Designing a minibinder against a metal-sensitive transcriptional regulator

The target is a metal-sensitive transcriptional regulator, with this sequence: MTHDTAEVKRHPPASETSETGPAQGYLPHKENYLKRLRRIEGQVRGIARMIDEDKYCIDVLTQISAVNSALRSVALTLLDEHLGHCVSRAVAGGGAEAAAKLDEASAAIARLVRS

The starting design is a helical minibinder of 94 residues: NKLEKAEEYYNKAIELYEEAKELKKNGDKKAFQTASEAFYLLLTAINILLGLKHARGSDKEIQRRTDELLDKALDVFDDFQNLVKEAKEDADNQ

Modelled complex:
């Protein structure tokens, strides 16, 4: 169900352009995340340029490592805010939604541990 | 500072985990919520520790303590997760 209503997205009544996206732990800092990701995007374009200019392989690998480290830092920060958000909601509510969110968070942690 | 926070979350997680086991043993309906809180705290501690490990600070004692606590937290991860699942099943069957 990635976007079975692509046509729907193109005919927005005024209400469909609302900024009521899902409540996520990162929403208070969304601009900061976008700024960091745009910087990383520039770094990736720089790597492409280095390859186009036949730069030394090891220098390219060093830059790839820097991008990986920057992405991992963003991922850890994002998950930290998500867990803080989930703890607050679990304390307030509980139930089936809290269980599903906990399962998702545990899977995300497991992936970070293995990478 | 961050390491101290991770230790606090880990210790509280262990405390709530043991409390949840006792609640479950007694058929107390609070077992599911308590186990869930314990697991959330454990996950929070693990995430802080992963951040410390990634930062690779120069203080070798902090690195050693981080690795030690992370190992402890990972060692009990499945136990915490299983308790949540078991307590949820108990709640659903009542």
């Amino acid at each position: 169900m990635t976007h079975d209503t692509a046509e729907v997205k193109r005919h927005p009544p005024a209400s469909e352009t609302s900024e009521t996206g899902p409540a996520q732990g990162y929403l208070p800092h969304k601009e900061n995340y976008l700024k960091r990701l745009r910087r990383i995007e520039g770094q990736v374009r720089g790597i492409a340029r280095m390859i186009d200019e036949d730069k030394y392989c090891i220098d390219v690998l060093t830059q790839i490592s820097a991008v990986n480290s920057a992405l991992r830092s963003v991922a850890l920060t994002l998950l930290d805010e998500h867990l803080g958000h989930c703890v607050s909601r679990a304390v307030a509510g509980g139930g089936a939604e809290a269980a599903a969110k906990l399962d998702e968070a545990s899977a995300a942690i497991a992936r970070l541990v293995r990478s | 500072n961050k390491l101290e926070k991770a230790e606090e979350y880990y210790n509280k997680a262990i405390e709530l985990y043991e409390e949840a086991k006792e609640l479950k043993k007694n058929g107390d309906k609070k077992a599911f919520q308590t186990a869930s809180e314990a697991f959330y705290l454990l996950l929070t501690a693990i995430n802080i520790l992963l951040g410390l490990k990634h930062a690779r600070g120069s203080d070798k004692e902090i690195q050693r303590r981080t690795d030690e606590l992370l190992d402890k937290a990972l060692d009990v991860f499945d136990d915490f997760q299983n308790l949540v699942k078991e307590a949820k099943e108990d709640a659903d069957n009542q």

The site is mostly helical. Target residues Leu76, Leu79, Leu83, Val87, Leu102, Ile109 and Val113 provide a hydrophobic surface, accompanied by the polar Ser69, Arg72, Asp103 and Ser106. The binder meets it with its second and third helices. Every structure and binding effect described here is computed rather than measured.

1. The starting design is our current lead. Its Leu50 touches target Leu76 and Val113, while its Leu74, Phe77 and Val84 touch target Val113, Ser106 and Leu102, respectively. Does a mutant with isoleucine in place of Leu50, valine in place of Leu74, tyrosine in place of Phe77 and leucine in place of Val84 at least match it? Result: No, it is predicted to fall far short. No reliable binding arrangement emerges, so even conservative mutations can be costly together.

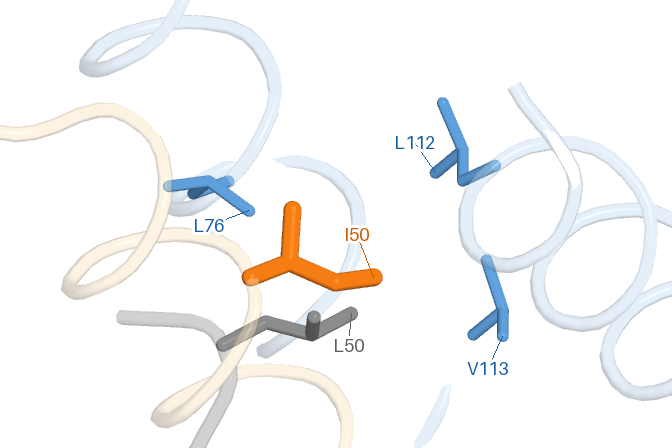
Isoleucine in place of binder Leu50 near target Leu76 and Val113, with the old side chain gray, the new one orange and target residues blue. Dashes in these pictures mark polar contacts in a single prediction; a bond that most other predictions lack is treated as absent in the text.

2. Binder Tyr40 lies against target Cys86, Val87, Ala90 and Leu102 and hydrogen-bonds to the target backbone, whereas binder Gln33, Thr44 and Gly51 only graze the site. How does binding respond to tryptophan in place of Gln33, glutamate in place of Tyr40, isoleucine in place of Thr44 and phenylalanine in place of Gly51? Result: Predicted binding is severely impaired. The complex is too uncertain to reveal which mutation is responsible.

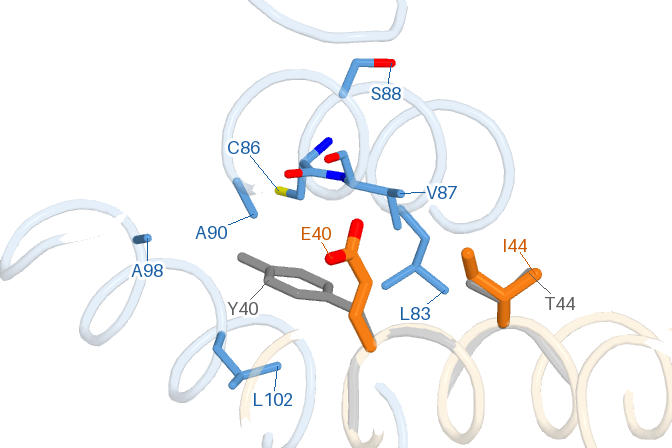
Glutamate and isoleucine in place of binder Tyr40 and Thr44, overlaid on the earlier pose near target Leu83 and Val87.

3. Binder Phe32 touches target Ala99, and binder Gln33 and Ser36 make glancing contacts. Binder Asn47 hydrogen-bonds to the backbone of target Leu76, amid Leu79, Leu83 and Ile109. Is there any penalty from serine in place of Phe32, methionine in place of Gln33, alanine in place of Ser36 and arginine in place of Asn47? Result: Yes, a heavy predicted penalty. The binder has no dependable placement from which to read new contacts.

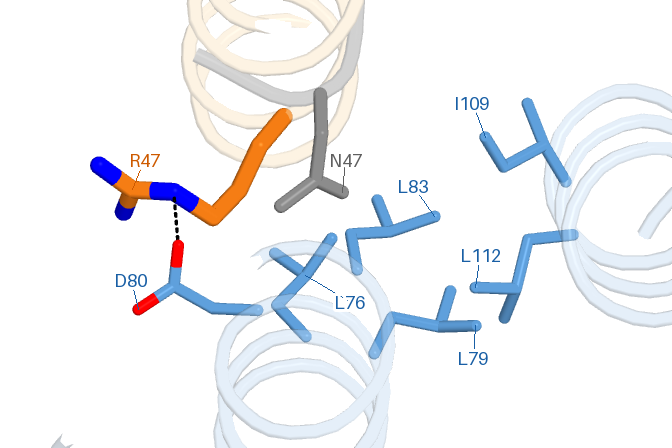
Arginine in place of binder Asn47, near target Leu76, Leu79 and Leu83.

4. Binder Leu43 nestles among target Leu83, Ala105, Ser106 and Ile109, one turn from Asn47 and its backbone bond. Binder Leu74 and Val84 meet target Val113 and Leu102. Is the binder less sticky with tryptophan in place of Leu43, isoleucine in place of both Asn47 and Val84, and aspartate in place of Leu74? Result: Yes, it is predicted to be far less sticky. No convincing complex forms, perhaps because of crowding, a lost hydrogen bond or a charge beside hydrophobic surface.

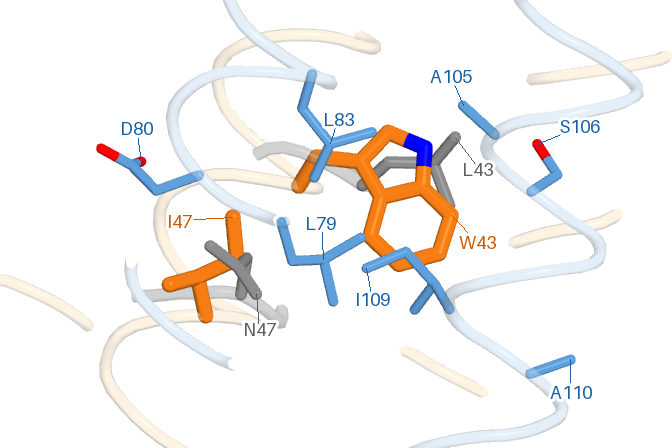
Tryptophan and isoleucine in place of binder Leu43 and Asn47, near target Leu83 and Ile109.

5. Binder Phe32 and Tyr40 cover target Ala99 and the Val87 patch, while binder Gln33 and Gly51 brush target Val91 and Leu76. Is it deleterious to put asparagine in place of both Phe32 and Gln33, isoleucine in place of Tyr40 and leucine in place of Gly51? Result: Yes, strongly so in the prediction. Two aromatic rings disappear at once, but without a trustworthy structure the cause stays open.

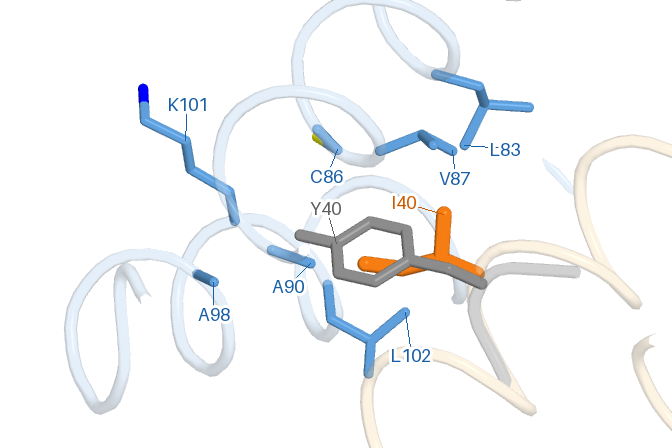
Isoleucine in place of binder Tyr40, near target Cys86, Val87 and Leu102.

6. Binder Tyr40, Leu43 and Asn47 span target Val87, Leu83 and Leu79, and binder Phe77 rests on target Ser106. Is it a help or a hindrance to have leucine in place of Tyr40, isoleucine in place of both Leu43 and Asn47, and aspartate in place of Phe77? Result: A major predicted hindrance. The binder finds no clear seat, suggesting that hydrophobic side chains along its second helix are not sufficient.

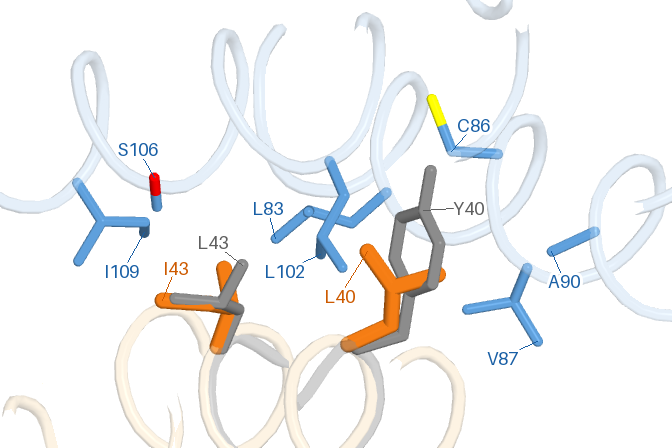
Leucine and isoleucine in place of binder Tyr40 and Leu43, overlaid on the earlier pose near target Leu83 and Leu102.

7. Binder Asn47 offers a small amide to the backbone of target Leu76. With only arginine in place of Asn47, is the mutant as good as the current lead? Result: No, its predicted binding falls far short. This mutation alone leaves the complex unresolved, plausibly because a long, charged side chain fits poorly among the target's leucines. It could also account for mutant 3.

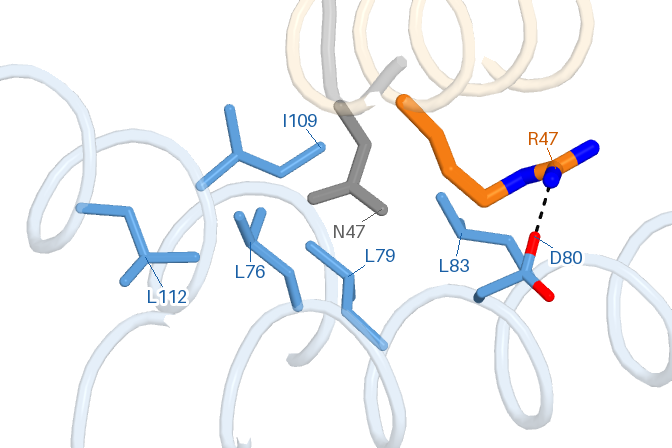
Arginine in place of binder Asn47, near target Leu79, Asp80 and Ile109.

8. Binder Phe39 touches target Leu102 and Ser106, and binder Thr44 skims target Leu83 and Val87. Binder Asn47 and Gln81 hydrogen-bond to target Leu76 and Ser106. What follows from leucine in place of Phe39, isoleucine in place of Thr44, glutamine in place of Asn47 and valine in place of Gln81? Result: Greatly impaired binding is predicted, with no settled interface. Glutamine keeps the amide at a longer reach, but the other mutations obscure its effect.

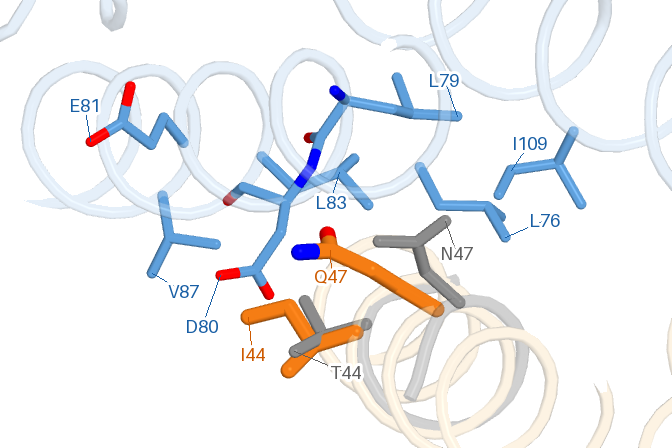
Glutamine and isoleucine in place of binder Asn47 and Thr44, overlaid on the earlier pose near target Leu76 and Leu83.

9. Binder Leu43 and Asn47 share target Leu83 and Ile109, binder His54 meets target Ser69, Arg72, Ser73 and Leu76, and binder Ile14 has no lasting contact. Is there a cost to lysine in place of Ile14, tryptophan in place of Leu43, phenylalanine in place of Asn47 and tyrosine in place of His54? Result: Yes, a large predicted cost. New contacts cannot be assigned, though three larger side chains may overfill the interface.

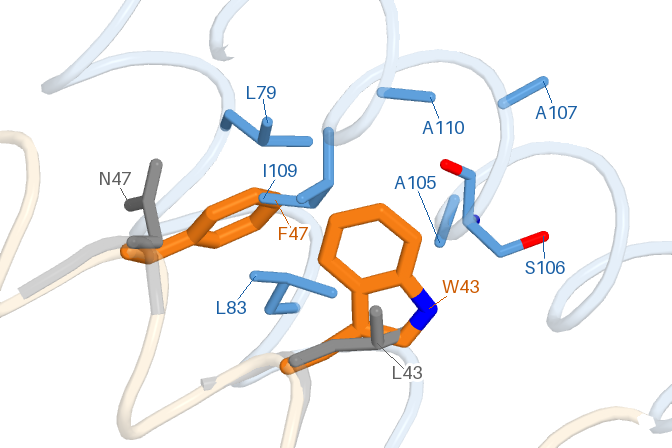
Phenylalanine and tryptophan in place of binder Asn47 and Leu43, overlaid on the earlier pose near target Leu79 and Ile109.

10. Binder Phe32 rests on target Ala99, and binder Thr44 just reaches target Leu83 and Val87. Does the binder lose stickiness with tyrosine in place of Phe32 and valine in place of Thr44? Result: No, it is predicted to be far stickier, and becomes the current lead. Tyr32 hydrogen-bonds to the backbone of target Gly95 and Ala99, and Val44 contacts target His11 and Leu83. Binder Gln33 gains a bond to the backbone of target Val91, binder Tyr40 trades target Cys86 and Leu102 for Ser88, and binder Asn47 leaves target Ile109. Both the added hydroxyl and the more hydrophobic valine may contribute.

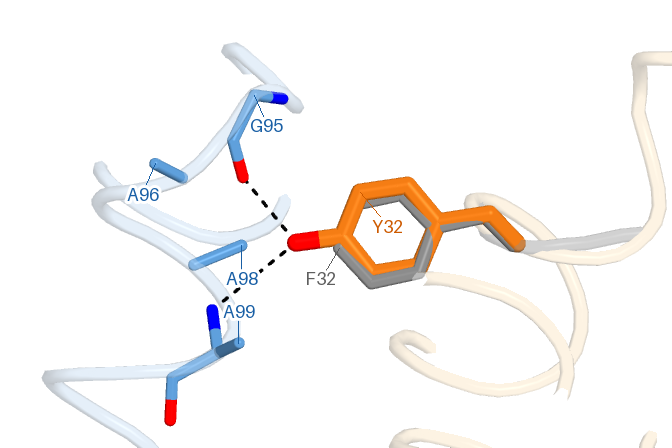
Tyrosine in place of binder Phe32 near target Gly95 and Ala99, with the old binder overlaid on the new pose.

11. Binder Tyr40 now lies against target Leu83, Val87 and Ser88, while binder Gly51 grazes target Leu76. Are isoleucine in place of Tyr40 and valine in place of Gly51 deleterious? Result: Yes, predicted binding drops sharply. No credible arrangement remains, which could reflect the missing ring, added bulk at position 51, or both.

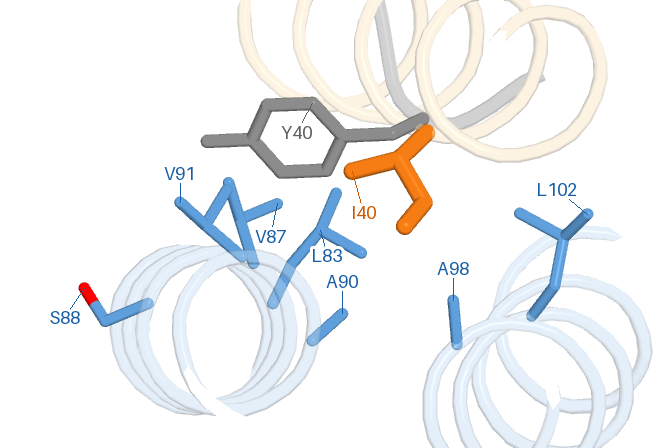
Isoleucine in place of binder Tyr40, near target Leu83, Val87 and Ser88.

12. Binder Phe77 presses its ring against target Ser106. What is the verdict on lysine in place of Phe77? Result: A predicted help, and this mutant becomes the current lead. Lys77 hydrogen-bonds to Ser106 while binder Gln81 loses its own bond there, and binder Ile46 and Val84 gain contact with target Ile109 and Ala99. A flexible hydrogen-bond donor probably suits the serine better than a ring does.

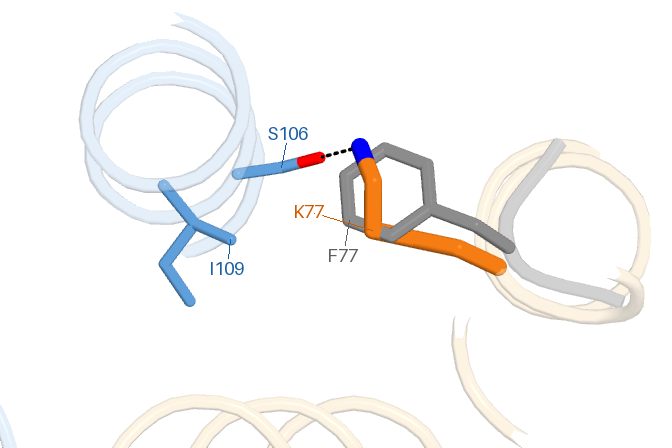
Lysine in place of binder Phe77, near target Ser106 and Ile109.

13. Binder Ile46 touches target Ile109, and binder His54 bonds to target Ser69 while touching Arg72, Ser73 and Leu76. Binder Lys29, in a loop, and Ile62 lack stable target contacts. Does a mutant with proline in place of Lys29, leucine in place of Ile46, asparagine in place of His54 and glutamate in place of Ile62 measure up to the current lead? Result: Yes, it surpasses it in predicted binding, and all four mutations are kept. Leu46 still meets Ile109, Asn54 retains the Ser69 bonds and Arg72 contact, and binder Gln81 regains its bond to target Ser106. Pro29 and Glu62 stay unengaged, and the contacts do not single out a cause.

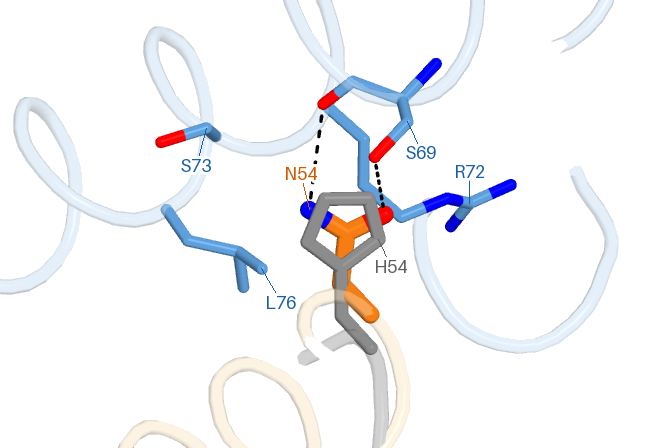
Asparagine in place of binder His54, near target Ser69 and Arg72.

14. Binder Leu50 touches target Leu76 and Val113, while binder Lys85 has no regular partner. How does binding fare with methionine in place of Leu50 and asparagine in place of Lys85? Result: Predicted binding is essentially unchanged, so the current lead stays. Met50 additionally reaches target Leu112, and Asn85 brushes target Ala99 and Asp103. Extra contact need not bring an advantage.

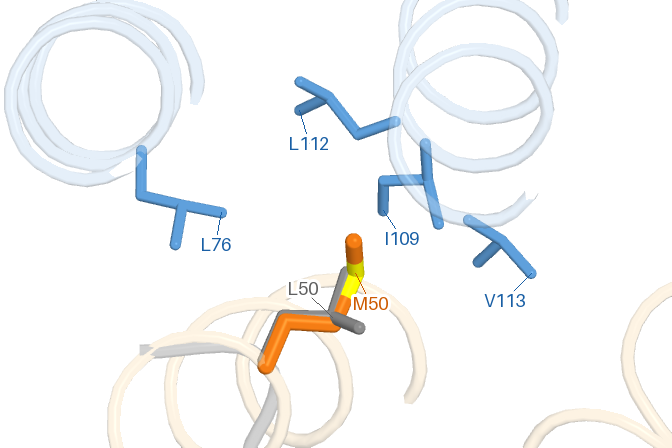
Methionine in place of binder Leu50, near target Leu76, Leu112 and Val113.

15. Binder Tyr32 bonds to the backbone of target Gly95 and Ala99, and binder Ser36 skims target Val91, Ala98 and Leu102. Is there any penalty from glutamate in place of Tyr32 and valine in place of Ser36? Result: Yes, a penalty is predicted, and neither is kept. Glu32 makes no lasting contact, and Val36 touches only lightly. The binder shifts, and its Gln33 and Tyr40 lose their bonds to the target backbone. Tyr32 may anchor this end, although valine could share the blame.

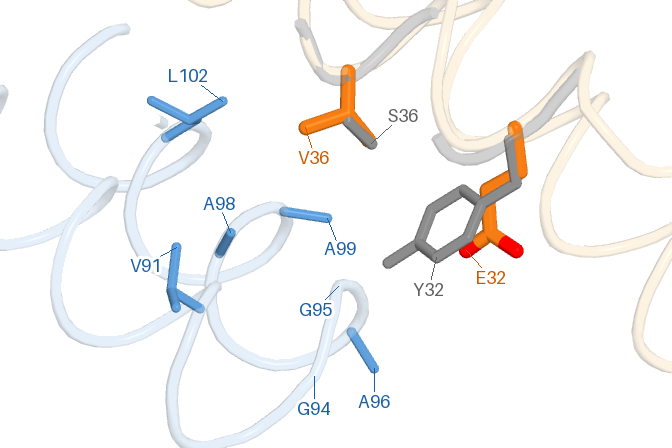
Glutamate and valine in place of binder Tyr32 and Ser36, near target Gly95, Ala99 and Leu102.

16. Binder Glu8 sits on the first helix without a consistent target contact. Is alanine in place of Glu8 harmful? Result: No, it is predicted to be neutral, and is not carried forward. Ala8 grazes target Thr5, probably too lightly to matter.

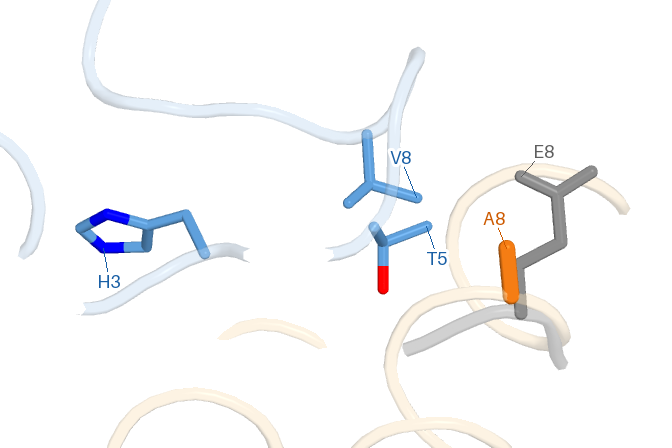
Alanine in place of binder Glu8, near target His3, Thr5 and Val8.

17. Binder Gln81 hydrogen-bonds to target Asp103 and Ser106. Does arginine in place of Gln81 help or hinder? Result: Neither, according to the prediction, so glutamine stays. Arg81 forms a salt bridge with Asp103 but gives up Ser106, apparently an even trade.

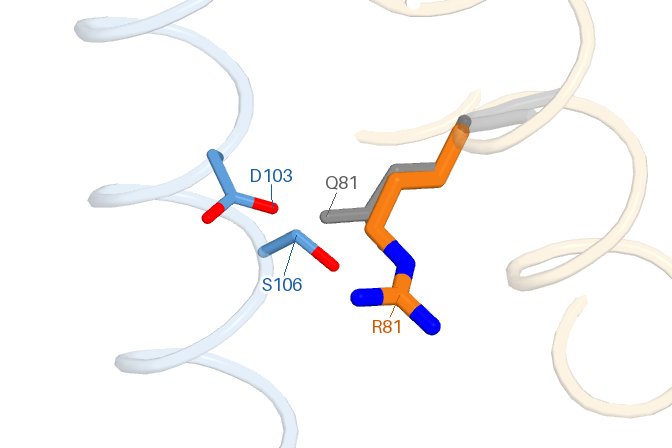
Arginine in place of binder Gln81, near target Asp103 and Ser106.

18. Binder Tyr40 bonds to the backbone of target Leu83 and covers Val87 and Ser88, while binder Asn54 meets target Ser69 and Arg72. Binder Tyr9 and Lys85 are unengaged. Is the binder less sticky with glutamate in place of Tyr9, isoleucine in place of Tyr40, glutamine in place of Asn54 and arginine in place of Lys85? Result: Yes, far less in the prediction, so the current lead stands. Gln54 adds a hydrogen bond to Arg72, and Arg85 forms a salt bridge with target Asp103. However, the binder shifts, Ile40 meets target Cys86, Val87, Glu97 and Leu102 without a backbone bond, and binder Leu43 leaves target Leu102 and Ala105. Losing tyrosine is a plausible cause.

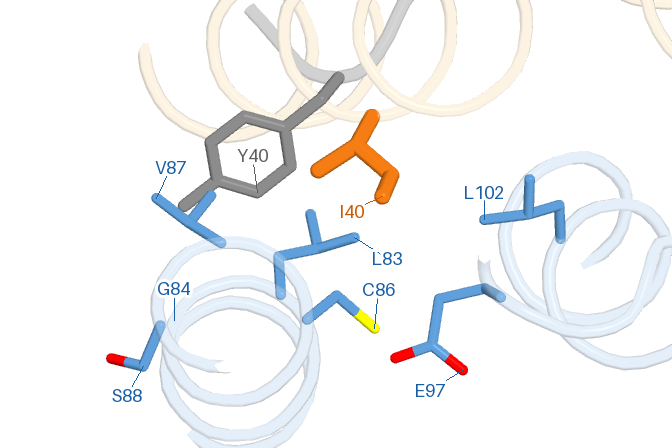
Isoleucine in place of binder Tyr40, near target Leu83, Val87 and Glu97.

The best design is mutant 13, predicted to bind far better than the start: NKLEKAEEYYNKAIELYEEAKELKKNGDPKAYQTASEAFYLLLVALNILLGLKNARGSDKEEQRRTDELLDKALDVKDDFQNLVKEAKEDADNQ

It carries Pro29, Tyr32, Val44, Leu46, Asn54, Glu62 and Lys77.

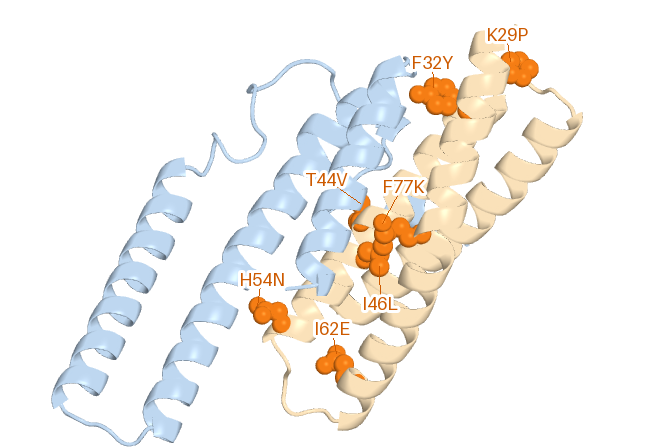
The final complex, with the target pale blue, the binder pale orange and side chains that differ from the start as orange spheres.

Against this target, the predictions favor a hydrophobic face held in place by hydrogen bonds. Binder Phe39, Leu43, Leu46, Leu50 and Leu74 cover target Leu76, Leu102, Ile109 and Val113. Tyrosines at binder positions 32 and 40 and amides at 33, 47 and 54 reach the target backbone, with Tyr32 favored together with Val44. Hydrogen-bond donors suit the area around target Asp103 and Ser106: lysine at binder position 77, and glutamine or arginine at 81.

The clearest thing to avoid is arginine at binder position 47. Every other mutant that replaces Asn47, and every one that replaces Tyr40, Leu43 or Gly51, also has much poorer predicted binding. Those mutations never occur alone, so keeping these residues is the cautious choice rather than a proven requirement.